The target was molybdenum cofactor biosynthesis protein MoaD, from a hydrocarbon metagenome. MoaD proteins are small sulfur carriers with a ubiquitin-like fold.

Target sequence: MKVNLRFFARFRELIGTEVEVDAEDGATVADAIRQACAGSPEGRAAIFSDSGTFQEHVILMLNGKRLDAGIAADTKVADGDLIAVFPPVAGG

The site comprised a face of the target's beta sheet, a neighboring helix and loops, and the C-terminal tail. The binder was a nanobody (VHH), numbered here sequentially along its chain.

Starting nanobody: QVQLQESGGGLVQAGGSLRLSCAASGNIGGDIIYGWYRQAPGKEREFVAGIFGGNTTYADSVKGRFTISRDNAKNTVYLQMNSLKPEDTAVYYCAALDIDDEKEYWGQGTQVTVSS

Predicted starting complex, target first:
Amino acid sequence: MKVNLRFFARFRELIGTEVEVDAEDGATVADAIRQACAGSPEGRAAIFSDSGTFQEHVILMLNGKRLDAGIAADTKVADGDLIAVFPPVAGG
Amino acid sequence: QVQLQESGGGLVQAGGSLRLSCAASGNIGGDIIYGWYRQAPGKEREFVAGIFGGNTTYADSVKGRFTISRDNAKNTVYLQMNSLKPEDTAVYYCAALDIDDEKEYWGQGTQVTVSS
């Protein structure tokens, strides 16, 4: 499956503007984002905590619709999906 | 489609205060994440503060000293900077991340210089 990811602001600087990943069947939105960070340890640390969950208030869009980061690990991707990842802006 | 103009920078003594303004114009609709970033000479640009949907976030280095706010009627975002330190010296940039258009917009920057 081909999944396209777009990263904004600091995430773009750390990872790149657009990344295409070849996701396996059953891969989730979280899996695709993690795969896109494979070449950027700093980018991975900016998006994910040490435990592997998203850092607080990371904003995700799936095909133009807001996706709660709390369910991204349970949301499967499809071929041609577009994921947008925005840096956190809310207080903890 | 969004234009940002920063103002309010300048020279201030340590311990002083400044208020930065970011006036947003153009096609301002939808869900916009506003933020302030800063870049000191020879350093990478760093996040300072952000605001979205009434929620705010701050870098650890500015918590308790800086406050971000928004005046929706004026389409203006503010950064109130108190207890300024020489380490706060930088060019401060306003940013708007348009979630629906998936675009980011940046102002030209305003210089803040804190003398000891």
């Amino acid at each position: 499956m081909k999944v396209n990811l777009r990263f904004f602001a600091r995430f773009r600087e750390l990872i790149g503007t657009e990344v295409e990943v070849d996701a396996e069947d059953g891969a989730t939105v979280a899996d695709a984002i993690r795969q896109a960070c494979a070449g950027s340890p700093e980018g991975r640390a900016a998006i994910f905590s040490d435990s592997g969950t998203f850092q607080e208030h990371v904003i995700l869009m799936l095909n133009g619709k807001r996706l709660d980061a709390g369910i991204a690990a349970d949301t499967k991707v499809a071929d041609g999906d577009l994921i947008a990842v925005f840096p956190p802006v809310a207080g903890g | 489609q969004v234009q940002l103009q920063e103002s309010g920078g300048g020279l201030v003594q340590a311990g002083g205060s400044l208020r930065l303004s970011c006036a947003a114009s153009g096609n301002i609709g939808g869900d916009i994440i506003y933020g302030w970033y800063r870049q000191a000479p020879g350093k990478e640009r760093e996040f300072v503060a952000g605001i979205f949907g009434g929620n705010t976030t701050y870098a650890d280095s500015v918590k308790g000293r800086f406050t971000i706010s928004r005046d929706n009627a004026k389409n203006t975002v503010y950064l109130q900077m108190n207890s300024l330190k020489p380490e706060d010296t930088a060019v401060y940039y306003c940013a708007a991340l348009d979630i629906d258009d998936e675009k980011e917009y940046w102002g030209q920057g305003t210089q803040v210089t804190v003398s000891s």

The structures and binding effects described here were a prediction model's estimates, and none was measured.

At the start, the binder's Ile33 in CDR1 and Leu97 and Ile99 in CDR3 gathered around target Phe86, while Phe52 and Thr57 in CDR2 lay against target Val89 in the tail. Binder Glu102 and Glu104 paired with target Arg6 and Arg12, respectively. Each variant was built on and compared with the best design so far, called the template.

## Variant 1: G53E and K103A

With G53E and K103A, the nanobody was a better predicted binder. Gly53 in CDR2 had made no steady contact, whereas Glu53 just reached target Arg66. In CDR3, Ala103 grazed target Phe8 as the lysine had, and elsewhere binder Thr57 lost its packing on target Ala90. Adding a negative charge and removing a positive one may have suited this arginine-rich site, but neither substitution was tested alone. Both entered the template.

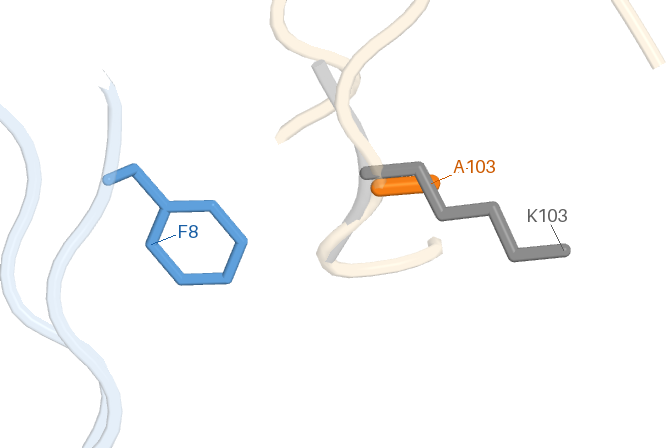
K103A beside target Phe8, with the old side chain gray, the new one orange and target residues blue. Only one of the repeated predictions is pictured each time, with dashes for its possible hydrogen bonds; the discussion ignores those that don't recur across predictions.

## Variant 2: D100R

D100R was predicted to be neutral. Asp100 in CDR3 had only brushed target Met61, and Arg100 found no steady partner. The charge reversal apparently had little to disturb, and the template stayed unchanged.

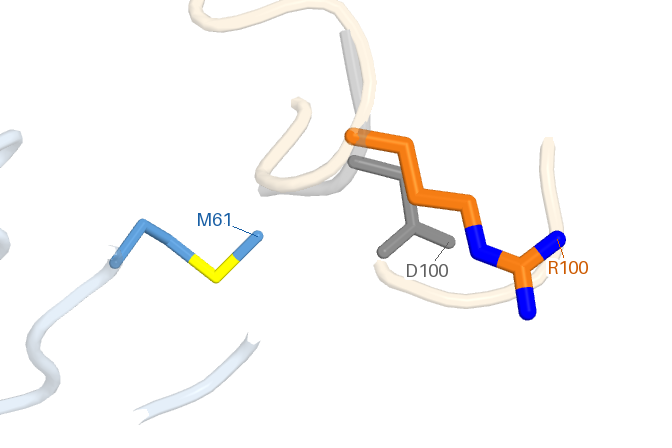
D100R near target Met61.

## Variant 3: E102L

The E102L variant outperformed the template in silico. Leucine gave up the salt bridge to target Arg6, but kept the backbone hydrogen bond to it and the packing against target Phe8, Ala84 and Phe86, and also reached Leu82. This largely nonpolar patch probably suited a hydrocarbon side chain better than a carboxylate, which is costly to strip of water.

Elsewhere, binder Glu44 and Glu53 gained salt bridges to target Arg10 and Arg66, respectively, and binder Thr56 formed a backbone hydrogen bond with target Gly91. E102L was carried forward.

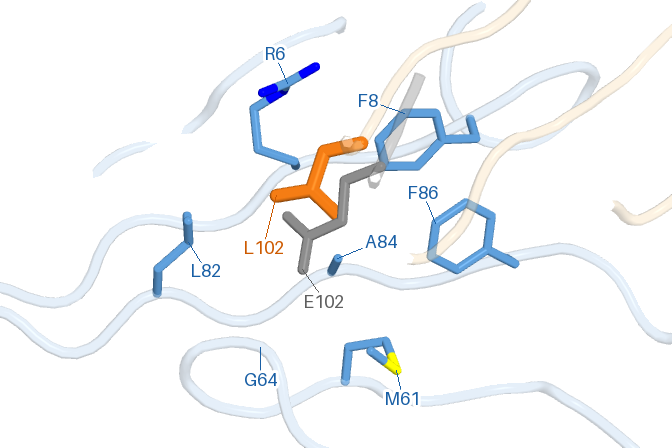
E102L among target Arg6, Phe8, Leu82, Ala84 and Phe86.

## Variant 4: A103P

A103P made the nanobody far less likely to bind, by the model. Ala103 had made only glancing contact with target Phe8, and the variant could not be placed with confidence. Proline restricts the backbone and lacks an amide hydrogen, so it may have distorted the stretch between binder Leu102 and Glu104, both of which hydrogen-bonded to the target. Alanine stayed.

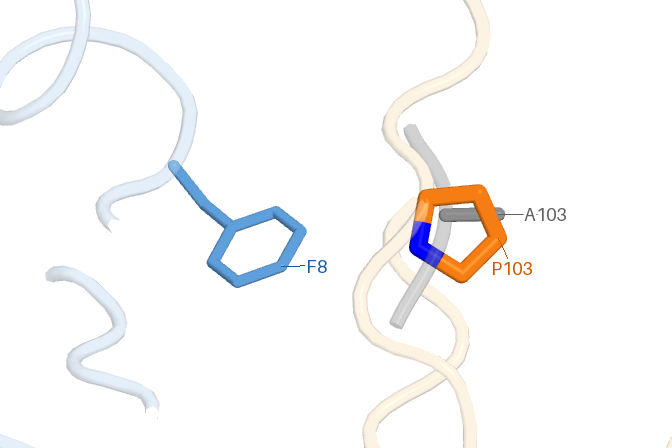
A103P beside target Phe8, overlaid on the template's pose.

## Variant 5: I99Y and A103S

Together, I99Y and A103S were predicted to be strongly deleterious. Ile99 had rested against target Met61 and Phe86, and Ala103 at the edge of Phe8, but the variant yielded no reliable complex. A bulky tyrosine may not have fitted where isoleucine did, although the serine could also have contributed. Neither was kept.

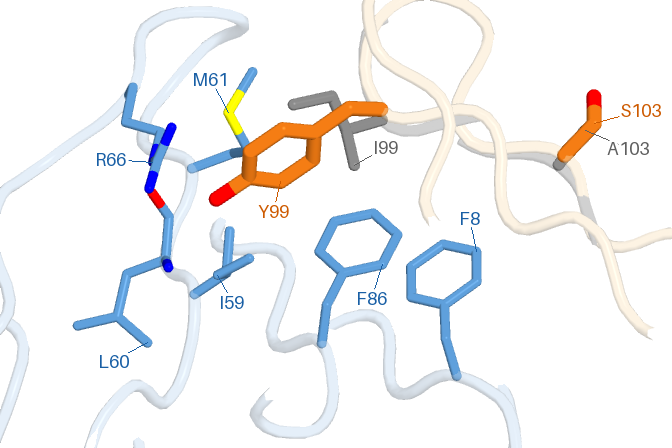
I99Y and A103S with target Phe8, Met61 and Phe86, overlaid on the template's pose.

## Variant 6: N55Y

N55Y produced a much poorer predicted binder. Asn55 in CDR2 had packed against target Ala90, and with tyrosine the model found no convincing binding mode. The ring may have crowded the tail or altered the CDR2 turn, though that one lost contact did not explain so large a drop. The template was retained.

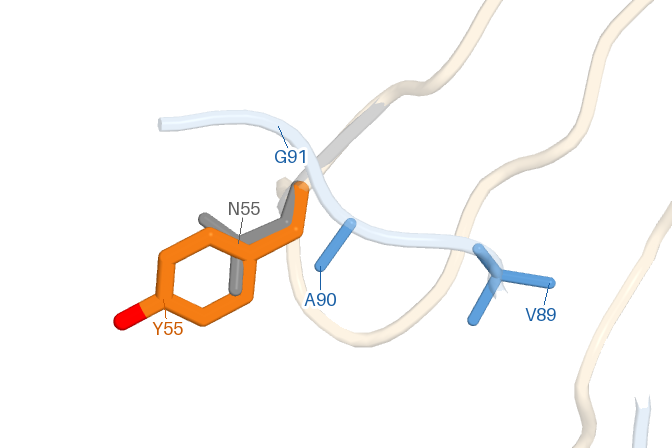
N55Y near target Val89, Ala90 and Gly91, overlaid on the template's pose.

## Variant 7: F52Y, T57A and L97P

The combination of F52Y, T57A and L97P underperformed badly in silico. In the template, Phe52 contacted target Ile59, Arg66 and Val89; Thr57 hydrogen-bonded to the backbone of target Val89 and Ala90; and Leu97 lay against target Ala9, Phe86 and Pro87. The variant had no dependable pose. With three contact positions altered at once, the loss could not be assigned to any one, and all three substitutions were dropped.

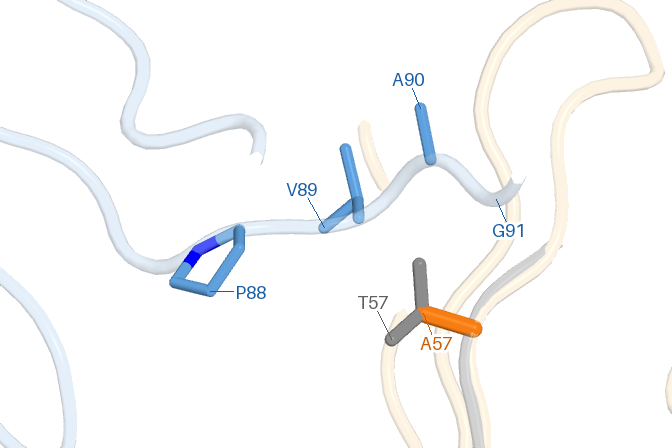
T57A beside target Pro88 through Gly91, overlaid on the template's pose.

## Variant 8: F52E

F52E alone was predicted to bind far more weakly. The phenylalanine had spanned target Ile59, Arg66 and Val89, and its replacement left the nanobody's placement uncertain. Although glutamate could in principle pair with the arginine, putting a charge against two nonpolar side chains probably cost much more. Phe52 remained.

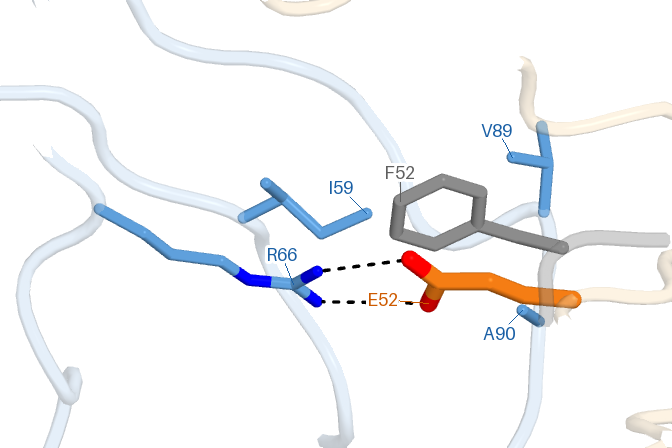
F52E with target Ile59, Arg66 and Val89.

## Variant 9: F52M

With F52M, the nanobody was a poorer predicted binder. Methionine still packed against target Ile59 and Val89 but lost Arg66. Binder Glu53 also lost its salt bridge to that arginine, Thr56 its hydrogen bond to target Gly91, and Thr57 its packing on target Ala90, while binder Tyr37 gained contact with target Ala9.

The milder loss than with glutamate suggested that hydrophobicity met part of the need, and that the flat, rigid ring also helped seat CDR2. The template was unchanged.

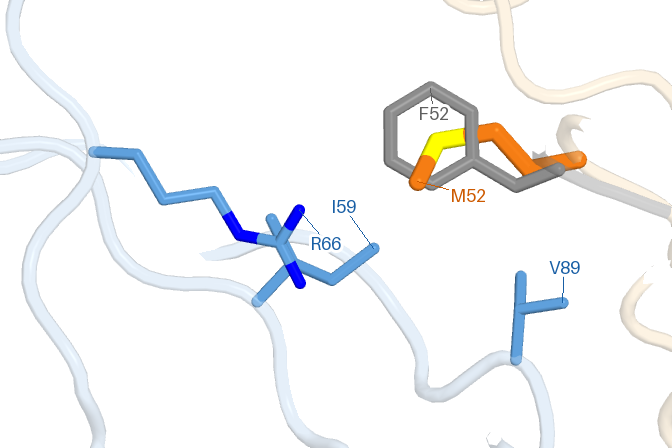
F52M with target Ile59, Arg66 and Val89.

## Variant 10: T57L

T57L was predicted to be deleterious. Leucine extended the packing from target Val89 and Ala90 to Pro88, but lost threonine's hydrogen bonds to the tail backbone. Extra nonpolar contact apparently did not make up for them, and the substitution was discarded.

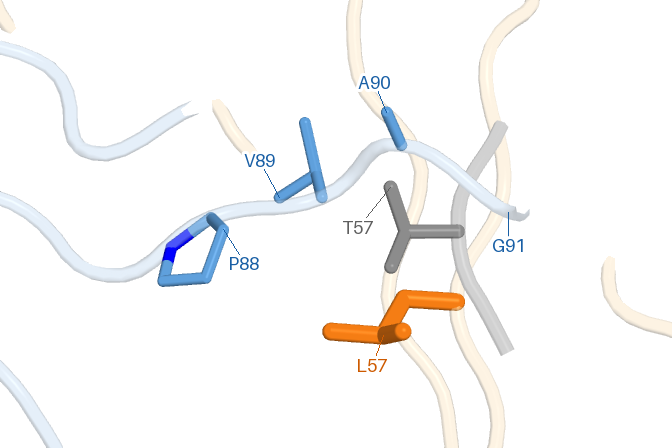
T57L beside target Pro88, Val89 and Ala90.

## Variant 11: T57N

T57N left predicted binding essentially unchanged. Asn57 still packed against target Val89 and Ala90, and a backbone-to-backbone hydrogen bond with Val89 replaced threonine's bonds. This suggested that the tail could be held without threonine's hydroxyl. With no clear gain, the template kept Thr57.

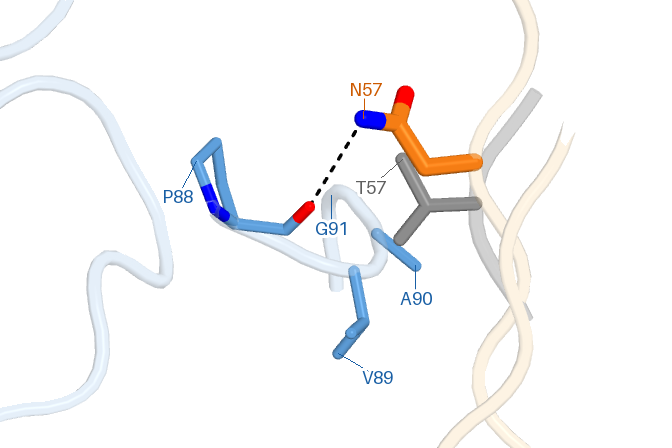
T57N beside target Val89 and Ala90.

## Variant 12: N55G, L97V and L102P

A variant carrying N55G, L97V and L102P was much less likely to bind, by the model. Asn55 had touched target Ala90, Leu97 had lain against target Phe86 and its neighbors, and Leu102 had covered the patch around target Phe8. No trustworthy complex emerged. Proline cannot donate a backbone hydrogen bond, which may have broken the link to target Arg6, and valine has less reach than leucine. The effects were not separated, and none of the substitutions was kept.

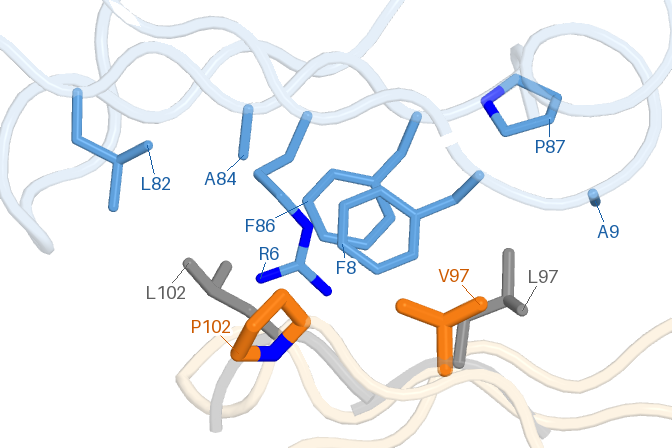
L102P and L97V with target Arg6, Phe8, Ala9, Phe86 and Pro87, overlaid on the template's pose.

## Variant 13: T57I and L102Y

Pairing T57I with L102Y gave a variant predicted to bind more weakly. Binder Ile57 packed against target His57, Pro88 and Val89 but, like leucine, made no hydrogen bond to the tail. Tyr102 contacted target Arg6, Phe8, Leu82 and Ala84 and hydrogen-bonded to the Gly64 backbone, while losing Phe86 and the backbone bond to Arg6. Binder Glu44 also lost its salt bridge to target Arg10. Either substitution could have caused the decline, and both were dropped.

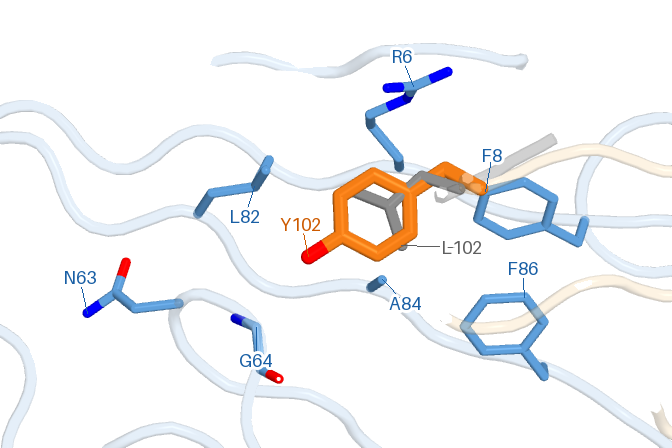
L102Y among target Arg6, Phe8, Gly64, Leu82 and Ala84.

## Variant 14: I32V and L102E

I32V with L102E underperformed in silico. Neither isoleucine nor valine at CDR1 position 32 made steady target contact. Glu102 restored the salt bridge to target Arg6 but lost Leu82, and the salt bridges from binder Glu44 and Glu53 disappeared. This largely reversed variant 3, pointing to L102E as the likely cause, though I32V was not tested alone. The template stood.

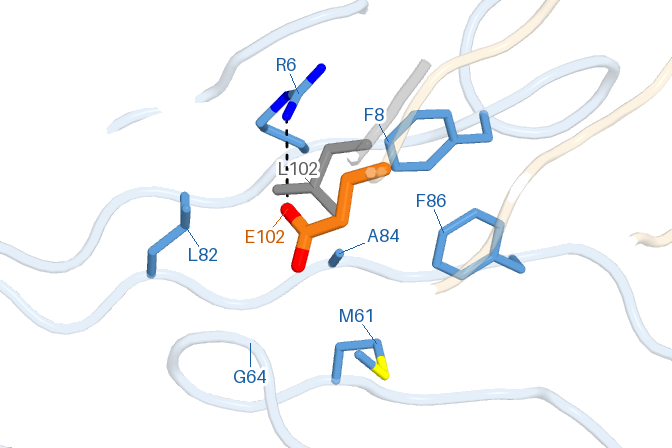
L102E among target Arg6, Phe8, Leu82, Ala84 and Phe86.

## Variant 15: D100R

D100R, now on the template containing Leu102, was predicted to be beneficial. As in variant 2, the slight contact of Asp100 with target Met61 vanished and arginine made no steady replacement, so the contacts did not explain the gain. The different outcome may have reflected the changed charge of CDR3, or variation between predictions. Arg100 joined the template.

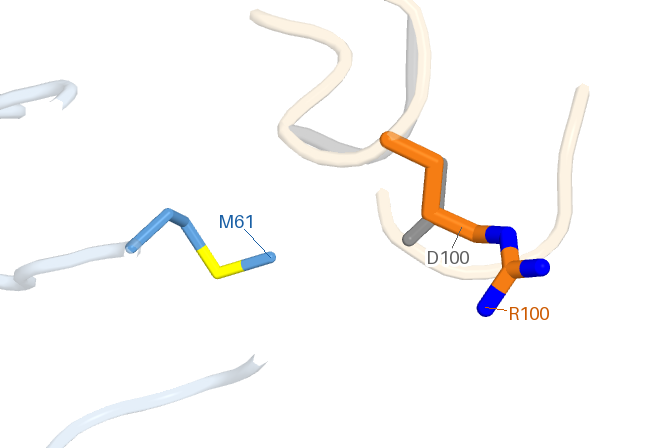
D100R near target Met61.

## Variant 16: I99G and L102Q

Introducing I99G and L102Q gave a far poorer predicted binder. Ile99 and Leu102 had both packed against target Phe86, with Ile99 also covering Met61 and Leu102 covering Phe8, Leu82 and Ala84. The model could not settle on a pose. Removing one side chain and making the other polar probably stripped away much of the hydrophobic interface, though their shares were unknown. Neither was adopted.

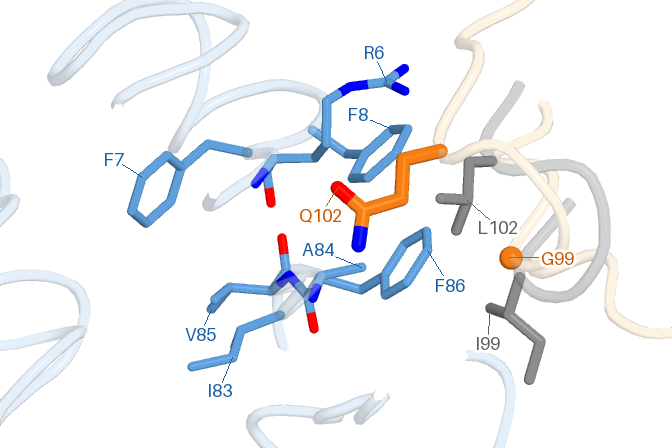
L102Q and I99G with target Arg6, Phe8, Ala84 and Phe86, overlaid on the template's pose.

## Variant 17: T57G

With T57G, the nanobody was predicted to bind more tightly. Threonine's packing and hydrogen bonds at the tail gave way to a backbone-to-backbone bond with target Val89. Binder Glu104 gained packing on target Phe8, and binder Asn55 lost its packing on target Ala90.

Asparagine had made the same kind of bond without a gain, so glycine's small size or flexibility may have let the two backbones fit more comfortably. That would also be consistent with the loss for bulky leucine. Gly57 was carried forward.

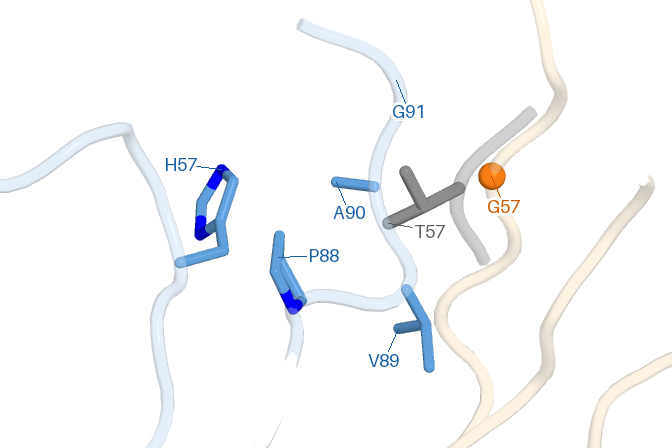
T57G beside target Pro88, Val89 and Ala90.

## Variant 18: I28L, G50N and N55R

I28L, G50N and N55R together made the nanobody more likely to bind, by the model. Position 28 in CDR1 had no steady target contact before or after. In CDR2, Gly50 and Asn55 had only skimmed target Val89. Now Asn50 packed against it and hydrogen-bonded to the target Pro88 backbone, while Arg55 hydrogen-bonded to the Val89 backbone. Binder Gly57 lost its own bond to Val89.

Both new polar side chains can donate hydrogen bonds, which plausibly suited the tail's exposed carbonyls, but no substitution was isolated. All three were kept.

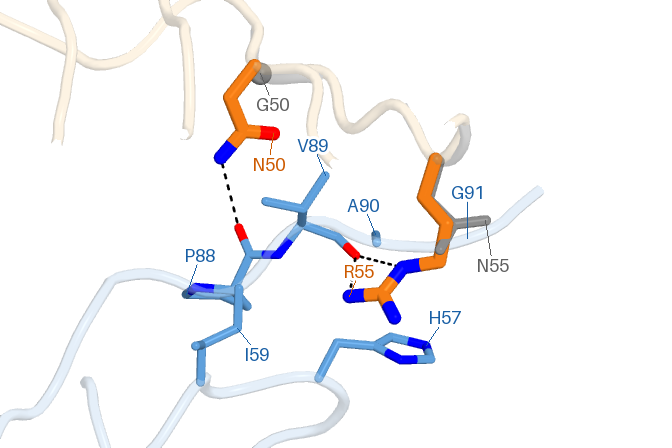
N55R and G50N with target Pro88, Val89 and Ala90.

## The final design

Variant 18 was the best design overall and a far better predicted binder than the starting nanobody. It carried I28L, G50N, G53E, N55R, T57G, D100R, E102L and K103A.

Final sequence: QVQLQESGGGLVQAGGSLRLSCAASGNLGGDIIYGWYRQAPGKEREFVANIFEGRTGYADSVKGRFTISRDNAKNTVYLQMNSLKPEDTAVYYCAALDIRDLAEYWGQGTQVTVSS

Its interface was confidently modelled. Binder Arg100 now hydrogen-bonded to the backbone of target Gly64, and framework Arg45 formed a salt bridge with target Glu13 while lying close to the like charge of target Arg12.

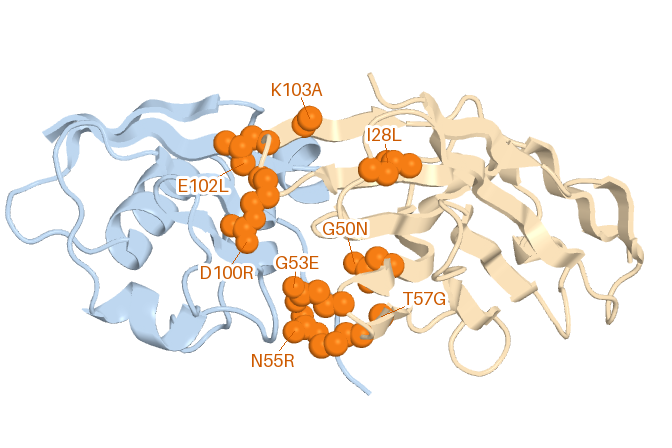
The final complex, with the target pale blue, the binder pale orange and side chains that differ from the start as orange spheres.

## What the predictions favored

The predictions favored a hydrophobic center around target Phe86, formed by binder Ile33, Leu97, Ile99 and Leu102. The clearest evidence was at position 102, where leucine was preferred to glutamate despite the lost salt bridge. Positions 97 and 99 changed only in combinations, all unfavorable, and Ile33 was never varied. Against target Ile59 and Val89, binder position 52 favored phenylalanine over methionine and, by far, over glutamate.

Along the target's tail, the model favored polar contacts to the backbone, supplied by binder Asn50 and Arg55, together with glycine at 57. Around the rim, binder Glu53 and Glu104 paired with target Arg66 and Arg12, though their separate contributions were untested, and Arg100 helped in only one of two templates.

The predictions argued against charge at the hydrophobic positions 52 and 102, bulky nonpolar residues at 57, tyrosine at 55, and proline in the contacting stretch of CDR3, most clearly at 103.